Design review of a minibinder against a bacterial RelE/ParE family toxin

The target is a bacterial RelE/ParE family toxin from a type II toxin-antitoxin system.

Target sequence: MSLAFKSGWKLFIKRRAAEDLNSLPKSVQKRIIEKMRFFISQDDPVKFAKKLKRPKRGQYRFRIGDHRVIFDVGQGKEIIILKIAKRDEIYR

Starting binder: SLEEKKKAILKAIKLIDAMAIMVLGLFPPKGEKKKKLKKLIEKYKKKYAKIVDKFLNGKISEEEFEKQAQKKADDFTDDVNKILQQ

Predicted complex (target, then binder):
């Protein structure tokens, strides 16, 4: 599913990431979505992310409280959300 | 079995719920757009459940199921974008 933002960035959401989000409490879901909307609406959302040392799991992460949103950056201002997990579970 | 079919349909509905949470949260709609998006989400929950039902009853192959499910996801995305651009 691809969603276009006014910043010119596109957000692609993998099925796994959507299922991860749905498994979380509603308050946590809301906080993650609000932070993601803020980051992705910026001119360079990647500035708010940290590069992962083991890129086969994903290139970058957003930190949102105890949770991490793992994503890849595609060509043409594309953010591809791969996984959402607690900090301690991200490497599983 | 009927229980396995019910489980699979509920799982498909939960997946559409997750997609709806992201759409409504990332693009918080107001007024008429909110009503249109909510109706659209319910429409696609029903469409997706029908495809799952066909697969579980052996009426379509796994390959055909994946093809129809992907088409419904693409159609949903297109319809969402049309509403958001109004």
């Amino acid at each position: 599913m691809s969603l276009a933002f006014k910043s010119g960035w596109k957000l692609f959401i993998k099925r796994r990431a959507a299922e991860d989000l749905n498994s979380l409490p509603k308050s946590v879901q809301k906080r993650i979505i609000e932070k993601m909307r803020f980051f992705i609406s910026q001119d360079d959302p990647v500035k708010f992310a940290k590069k992962l040392k083991r890129p086969k799991r994903g290139q970058y992460r957003f930190r949102i409280g105890d949770h991490r949103v793992i994503f890849d950056v595609g060509q043409g201002k594309e953010i591809i959300i791969l996984k959402i997990a607690k900090r301690d579970e991200i490497y599983r | 079995s009927l229980e396995e079919k019910k489980k699979a349909i509920l799982k498909a509905i939960k997946l559409i719920d997750a997609m709806a949470i992201m759409v409504l949260g990332l693009f918080p709609p107001k007024g008429e757009k909110k009503k249109k998006l909510k109706k659209l989400i319910e429409k696609y929950k029903k469409k997706y459940a029908k495809i799952v039902d066909k697969f579980l009853n052996g009426k379509i192959s796994e390959e055909e199921f994946e093809k129809q499910a992907q088409k419904k996801a693409d159609d949903f995305t297109d319809d969402v974008n049309k509403i958001l651009q109004q």

No experiment stands behind these structures or binding outcomes; all are computed predictions.

1. The binder with G25->A and N81->K should bind less avidly than the starting design, which remains the current lead. Binder G25, in helix 1, makes a backbone hydrogen bond to target R37, while binder N81, in helix 3, grazes target S2 and L3. The variant cannot be placed reliably, and neither mutation can be blamed alone.

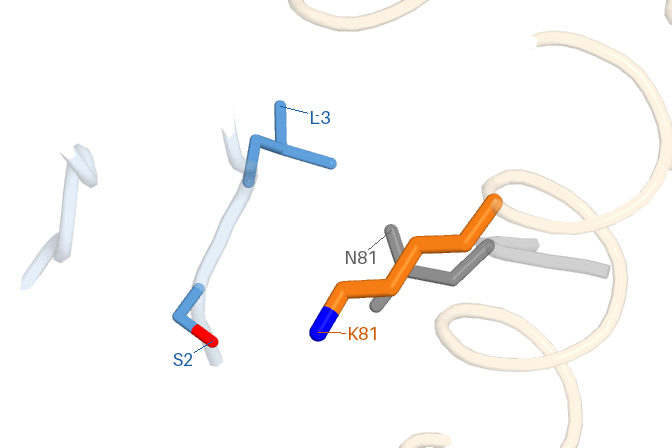
N81->K with target S2 and L3, showing the old side chain in gray, the new in orange and target residues in blue. Only one of the repeated predictions is pictured each time, with dashes for its possible hydrogen bonds; the text goes by what most predictions agree on, which may be fewer bonds.

2. The K14->E variant is predicted to associate about as readily as the current lead and is not kept. Either side chain at this helix 1 position only brushes target N22, which may explain why reversing the charge matters little. Binder M22 gains packing against target I33.

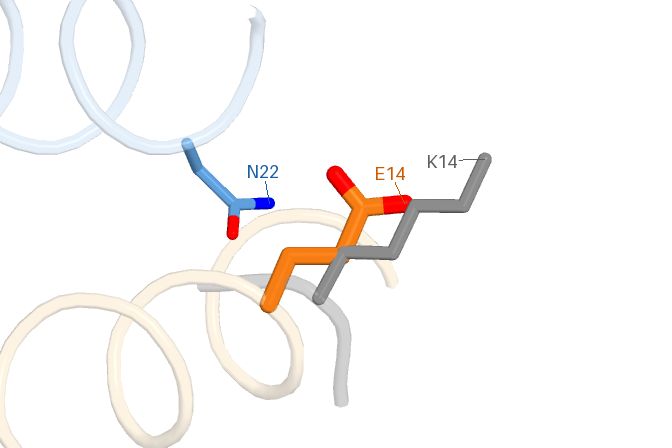
K14->E with target N22.

3. Combining L15->K and V23->Q likely makes a looser binder, so the current lead stays. In helix 1, binder L15 lightly touches target R15 and A18, and binder V23 grazes target L3. No dependable complex emerges, perhaps because polar side chains disrupt the helix's hydrophobic face.

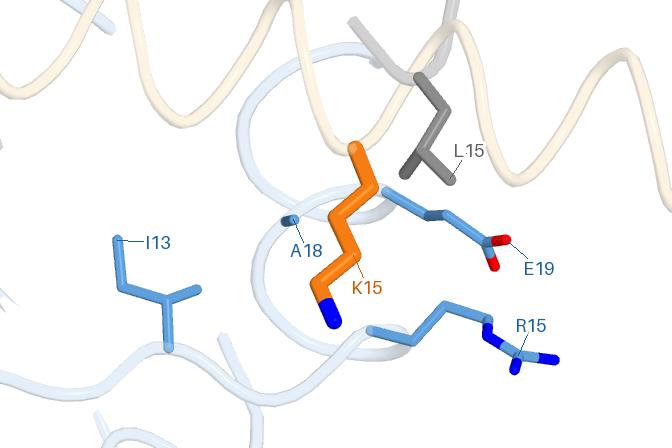
L15->K with target I13, R15, A18 and E19.

4. Carrying K14->R and L26->Y, the binder is predicted to bind less well than the current lead and is dropped. Binder K14 is peripheral, but L26, in helix 1, nestles among target F5, I33, M36 and R37. The variant's placement is uncertain; tyrosine may be too bulky or polar for that largely hydrophobic pocket.

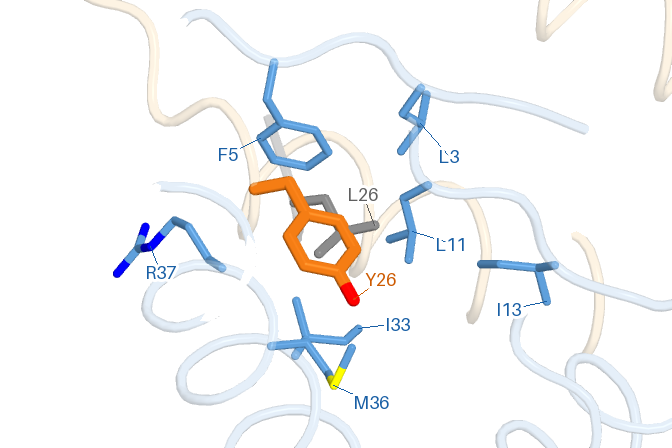
L26->Y with target L3, F5, L11, I13, I33, M36 and R37.

5. Introduced into the current lead, L26->R produces a predicted loss in binding and is discarded. This mutation alone leaves no convincing bound arrangement, plausibly because it puts a charge where leucine supplies nonpolar packing.

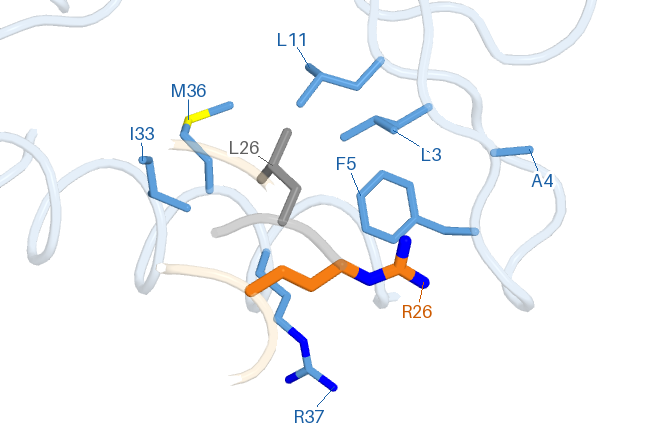
L26->R with target L3, A4, F5, L11, I33, M36 and R37.

6. After F27->D and Q85->E, the binder should hold on more loosely than the current lead, which stands. Binder F27, in helix 1, lies against target strand residues L3, A4 and F5, whereas binder Q85, in helix 3, has no lasting contact. The variant docks unreliably, with the lost aromatic ring the likelier, though unproven, cause.

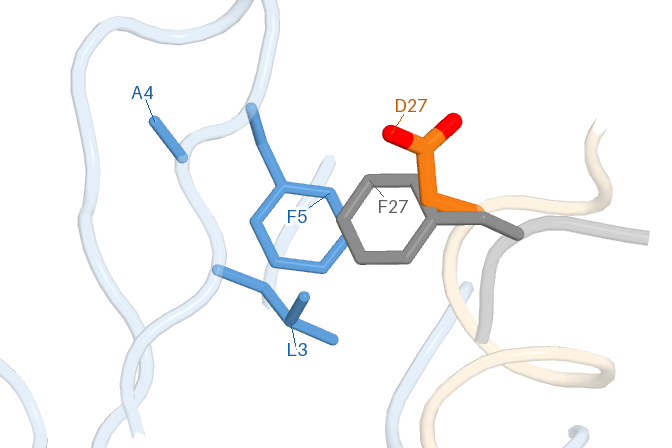
F27->D with target L3, A4 and F5.

7. The binder with M19->I, L26->E and F27->D should bind less avidly than the current lead and is set aside. Binder M19, in helix 1, rests against target M1, while binder L26 and F27 cover the patch around target F5. No trustworthy complex results, and adjacent acids probably suit that patch poorly.

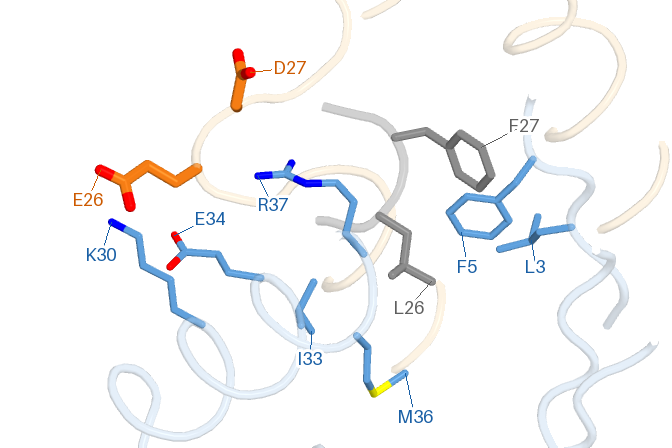
L26->E and F27->D, laid onto the earlier design's pose, with target L3, F5, K30, I33, E34, M36 and R37.

8. The G25->L variant is expected to associate less readily than the current lead and is not kept. Glycine's backbone hydrogen bond to target R37 suggests a close approach that leucine could obstruct, though the new geometry is too uncertain to confirm this.

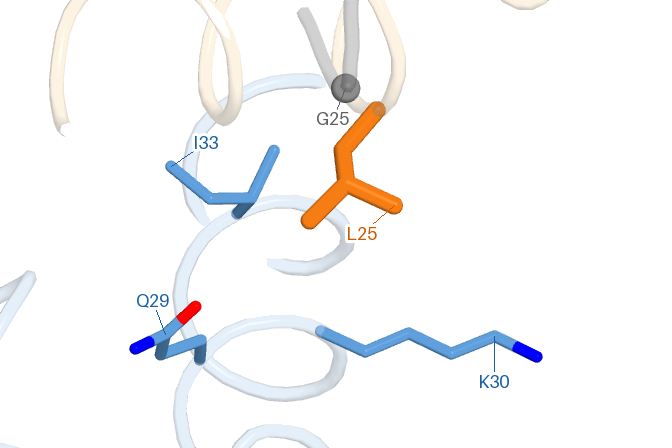
G25->L with target Q29, K30 and I33.

9. Combining M19->L and A73->L likely makes a tighter binder, which becomes the current lead. Binder L19 retains methionine's packing against target M1 and also reaches target A18. In helix 3, binder L73 grazes target R15, where alanine has no steady contact. Better hydrophobic fit is plausible, but either leucine could be responsible.

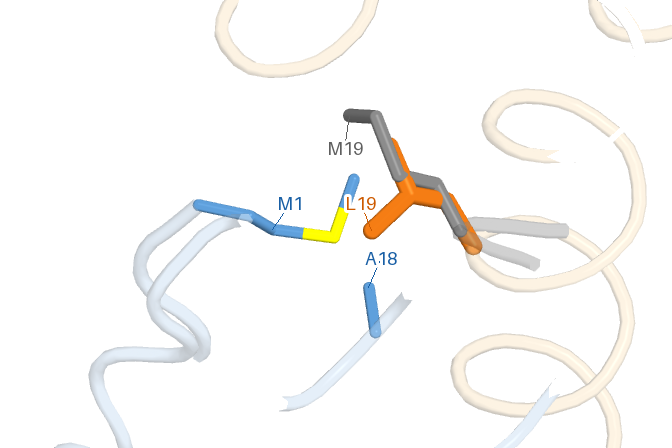
M19->L with target M1 and A18.

10. Carrying L26->E, the binder is impaired in predicted binding relative to the current lead, which stays. Leucine's packing against target F5, I33, M36 and R37 gives way to an unresolved interface. Both charges now fare poorly here, suggesting that hydrophobic burial matters more than possible pairing with target R37.

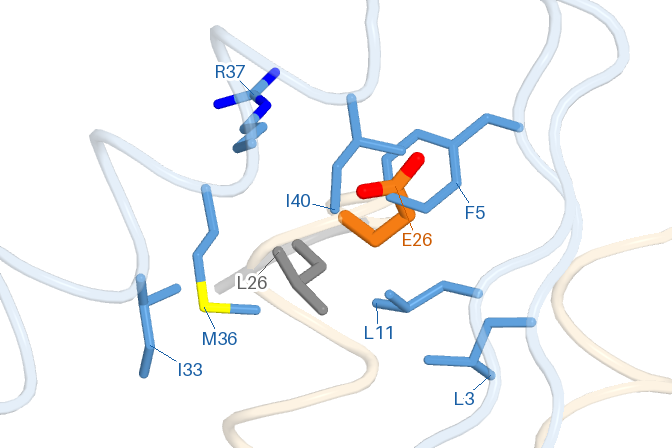
L26->E, laid onto the earlier design's pose, with target L3, F5, L11, I33, M36, R37 and I40.

11. Introduced into the current lead, M22->Q and L73->F produce a large predicted loss in binding and are discarded. Binder M22, in helix 1, sits against target I13 and L21, while binder L73 only skims target R15. The variant has no reliable placement; an amide on a greasy surface, a bulky ring, or both may be responsible.

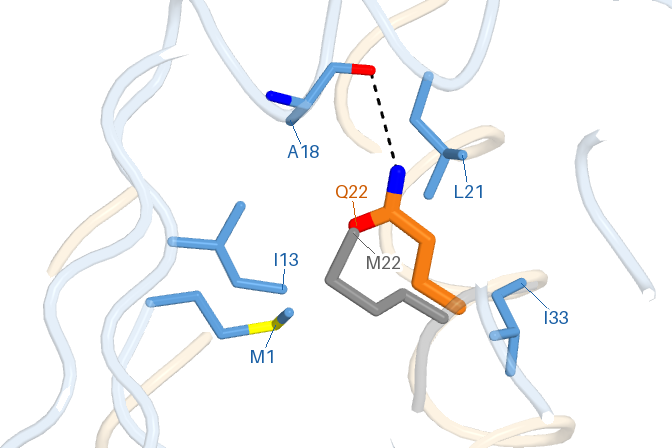
M22->Q with target M1, I13, A18, L21 and I33.

12. After P28->I and N81->L, the binder should hold on more loosely than the current lead, which stands. Binder P28, in the loop after helix 1, leans on target R37, and binder N81 now hydrogen-bonds to the backbone of target S2. Leucine's side chain cannot make that bond, although the uncertain complex leaves the cause open.

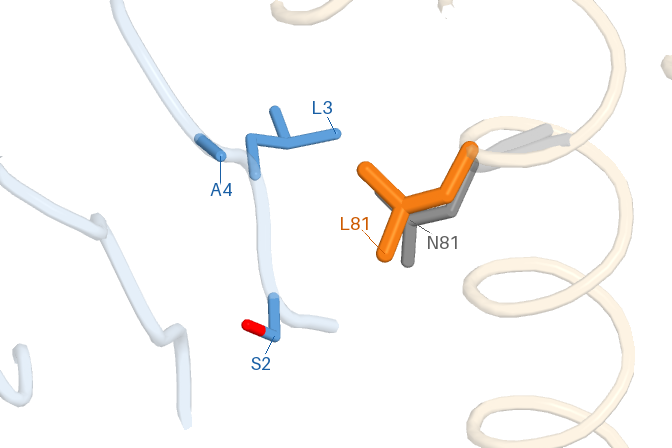
N81->L with target S2, L3 and A4.

13. The binder with L19->V and G25->A should bind far less avidly than the current lead and is dropped. Binder L19 contacts target M1 and A18, and binder G25 now lightly touches target I33 and R37. With no credible docking, one can only infer that valine falls short or alanine crowds the target helix.

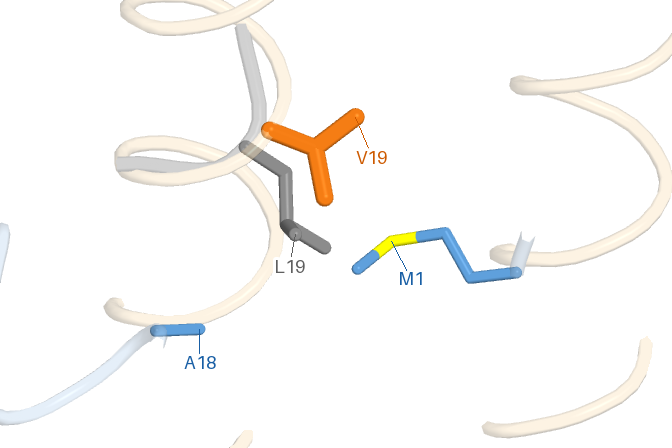
L19->V with target M1 and A18.

14. The variant with L26->Y and P28->Q is predicted to associate far less readily than the current lead and is not kept. Both original residues pack against target R37, and the replacements cannot be located confidently. Tyrosine again may misfit the pocket, though neither variant containing it isolates its effect.

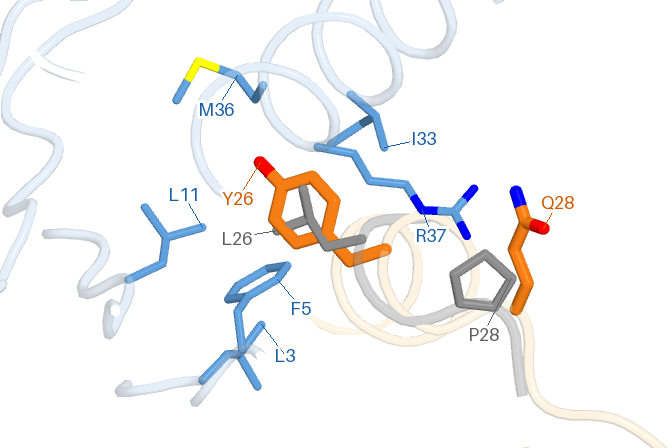
L26->Y and P28->Q with target L3, F5, L11, I33, M36 and R37.

15. Combining K14->Y and V80->S likely makes a looser binder, so the current lead stays. Binder K14 skims target N22, and binder V80, in helix 3, skims target L3. These faint contacts do not explain the variant's lack of a clear binding mode.

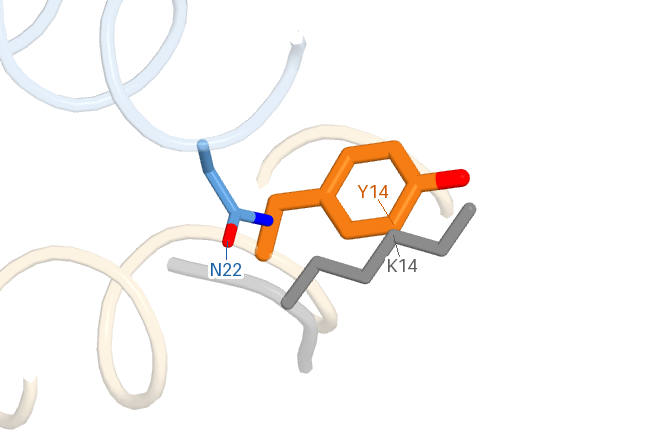
K14->Y with target N22.

16. Carrying P28->E and N81->D, the binder is about unchanged in predicted binding, and the current lead stays. Binder E28 keeps the packing against target R37 and adds a salt bridge. Binder D81, however, loses the hydrogen bond to target S2, and binder V23 and F76 stop packing against target M1. Gains and losses may cancel.

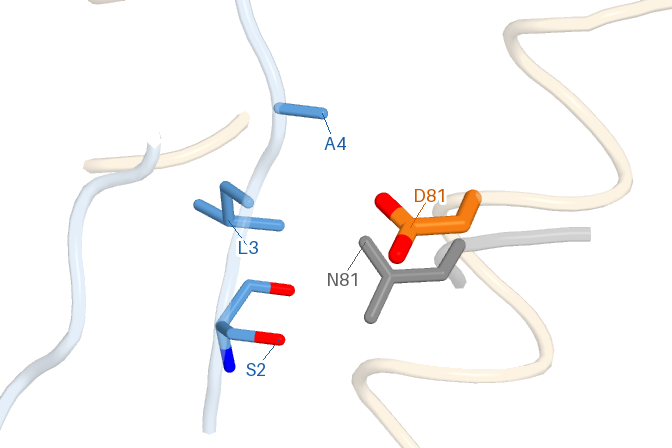
N81->D with target S2, L3 and A4.

17. Introduced into the current lead, K11->R, D17->M and P28->E produce a large predicted gain in binding, and all are carried forward. In helix 1, binder R11 packs against target E19, which lysine only grazes, and binder M17 newly brushes target N22. Binder E28 again adds a salt bridge to target R37. Elsewhere, binder I21 meets target I33, binder E66 forms a salt bridge with target R15, and binder D74 hydrogen-bonds to target M1's backbone. Binder A18 loses packing against target N22, as do binder L19 and V23 against target M1. Better charge pairing may contribute, but no single mutation earns the credit.

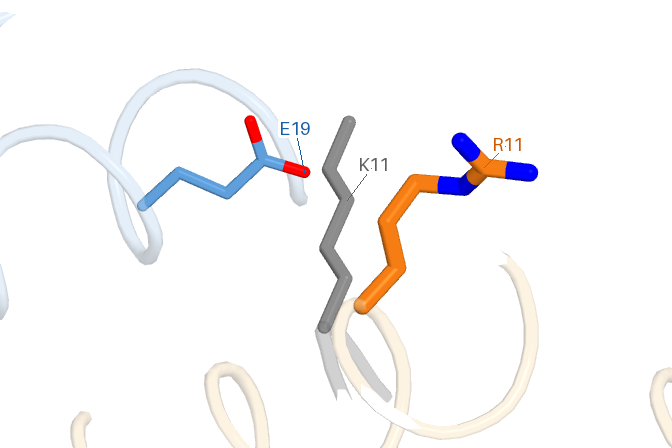
K11->R with target E19, the old binder laid onto the new pose.

18. After N57->D and N81->D, the binder should hold on more tightly and becomes the current lead. Position 57, in helix 2, has no steady target contact either way. Binder D81 only grazes target A4, giving up asparagine's packing against target L3 and hydrogen bonds to the target backbone at S2 and A4. Binder L15 and L73 gain packing against target M1, while binder R11 and V80 lose theirs against target E19 and L3, respectively. These exchanges do not clearly explain the gain.

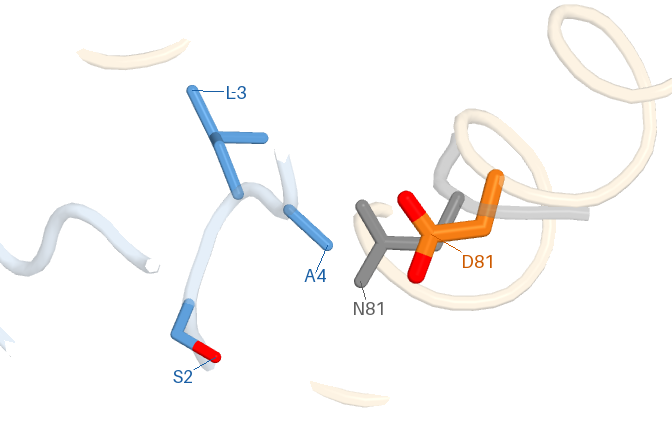
N81->D with target S2, L3 and A4.

19. The binder with I16->M should bind more avidly than the current lead and replaces it. Neither residue at this helix 1 position steadily touches the target, so contacts offer no explanation; altered packing within the binder is one possibility.

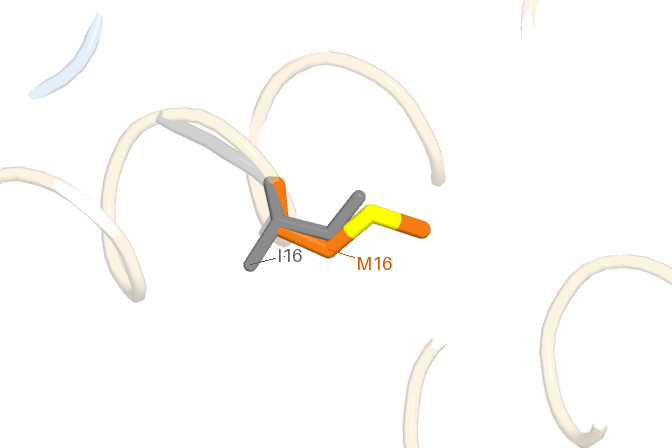
I16->M, with no target residue close enough to be drawn.

The best design is variant 19, which carries K11->R, I16->M, D17->M, M19->L, P28->E, N57->D, A73->L and N81->D. It has a confidently modelled interface and is predicted to bind far better than the starting design.

Final binder: SLEEKKKAILRAIKLMMALAIMVLGLFEPKGEKKKKLKKLIEKYKKKYAKIVDKFLDGKISEEEFEKQAQKKLDDFTDDVDKILQQ

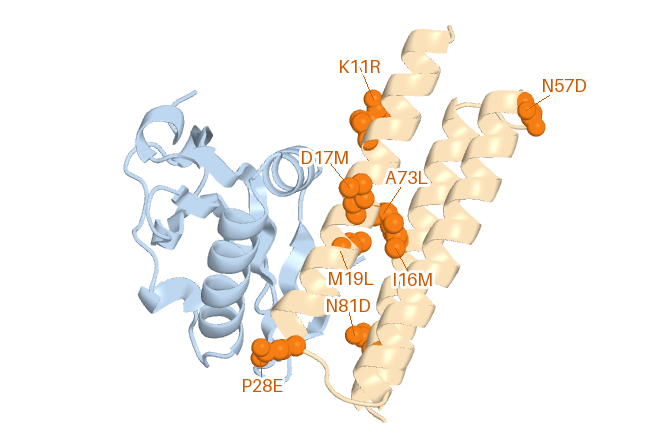
The final complex, with the target pale blue, the binder pale orange and side chains that differ from the start as orange spheres.

The predictions favor a hydrophobic face on binder helix 1. Binder L26 fills the pocket of target F5, I33, M36 and R37, and binder F27 covers target L3, A4 and F5. Binder M22 meets target L3, L11 and I13, while binder L15, L19 and V23 gather around target M1 and L3. Binder helix 3 also engages target M1 through L73, D74 and T77. Near target R37, the favored arrangement is glycine at binder position 25 for a close backbone approach and glutamate at 28 for a salt bridge, although glutamate's benefit is never isolated.

The clearest things to avoid are either charge at binder position 26 and bulk at 25. Evidence from combined mutations also argues, less directly, against alanine at 25, tyrosine at 26, beta-branched residues at 19, and polar replacements at 15, 22, 23 and 27.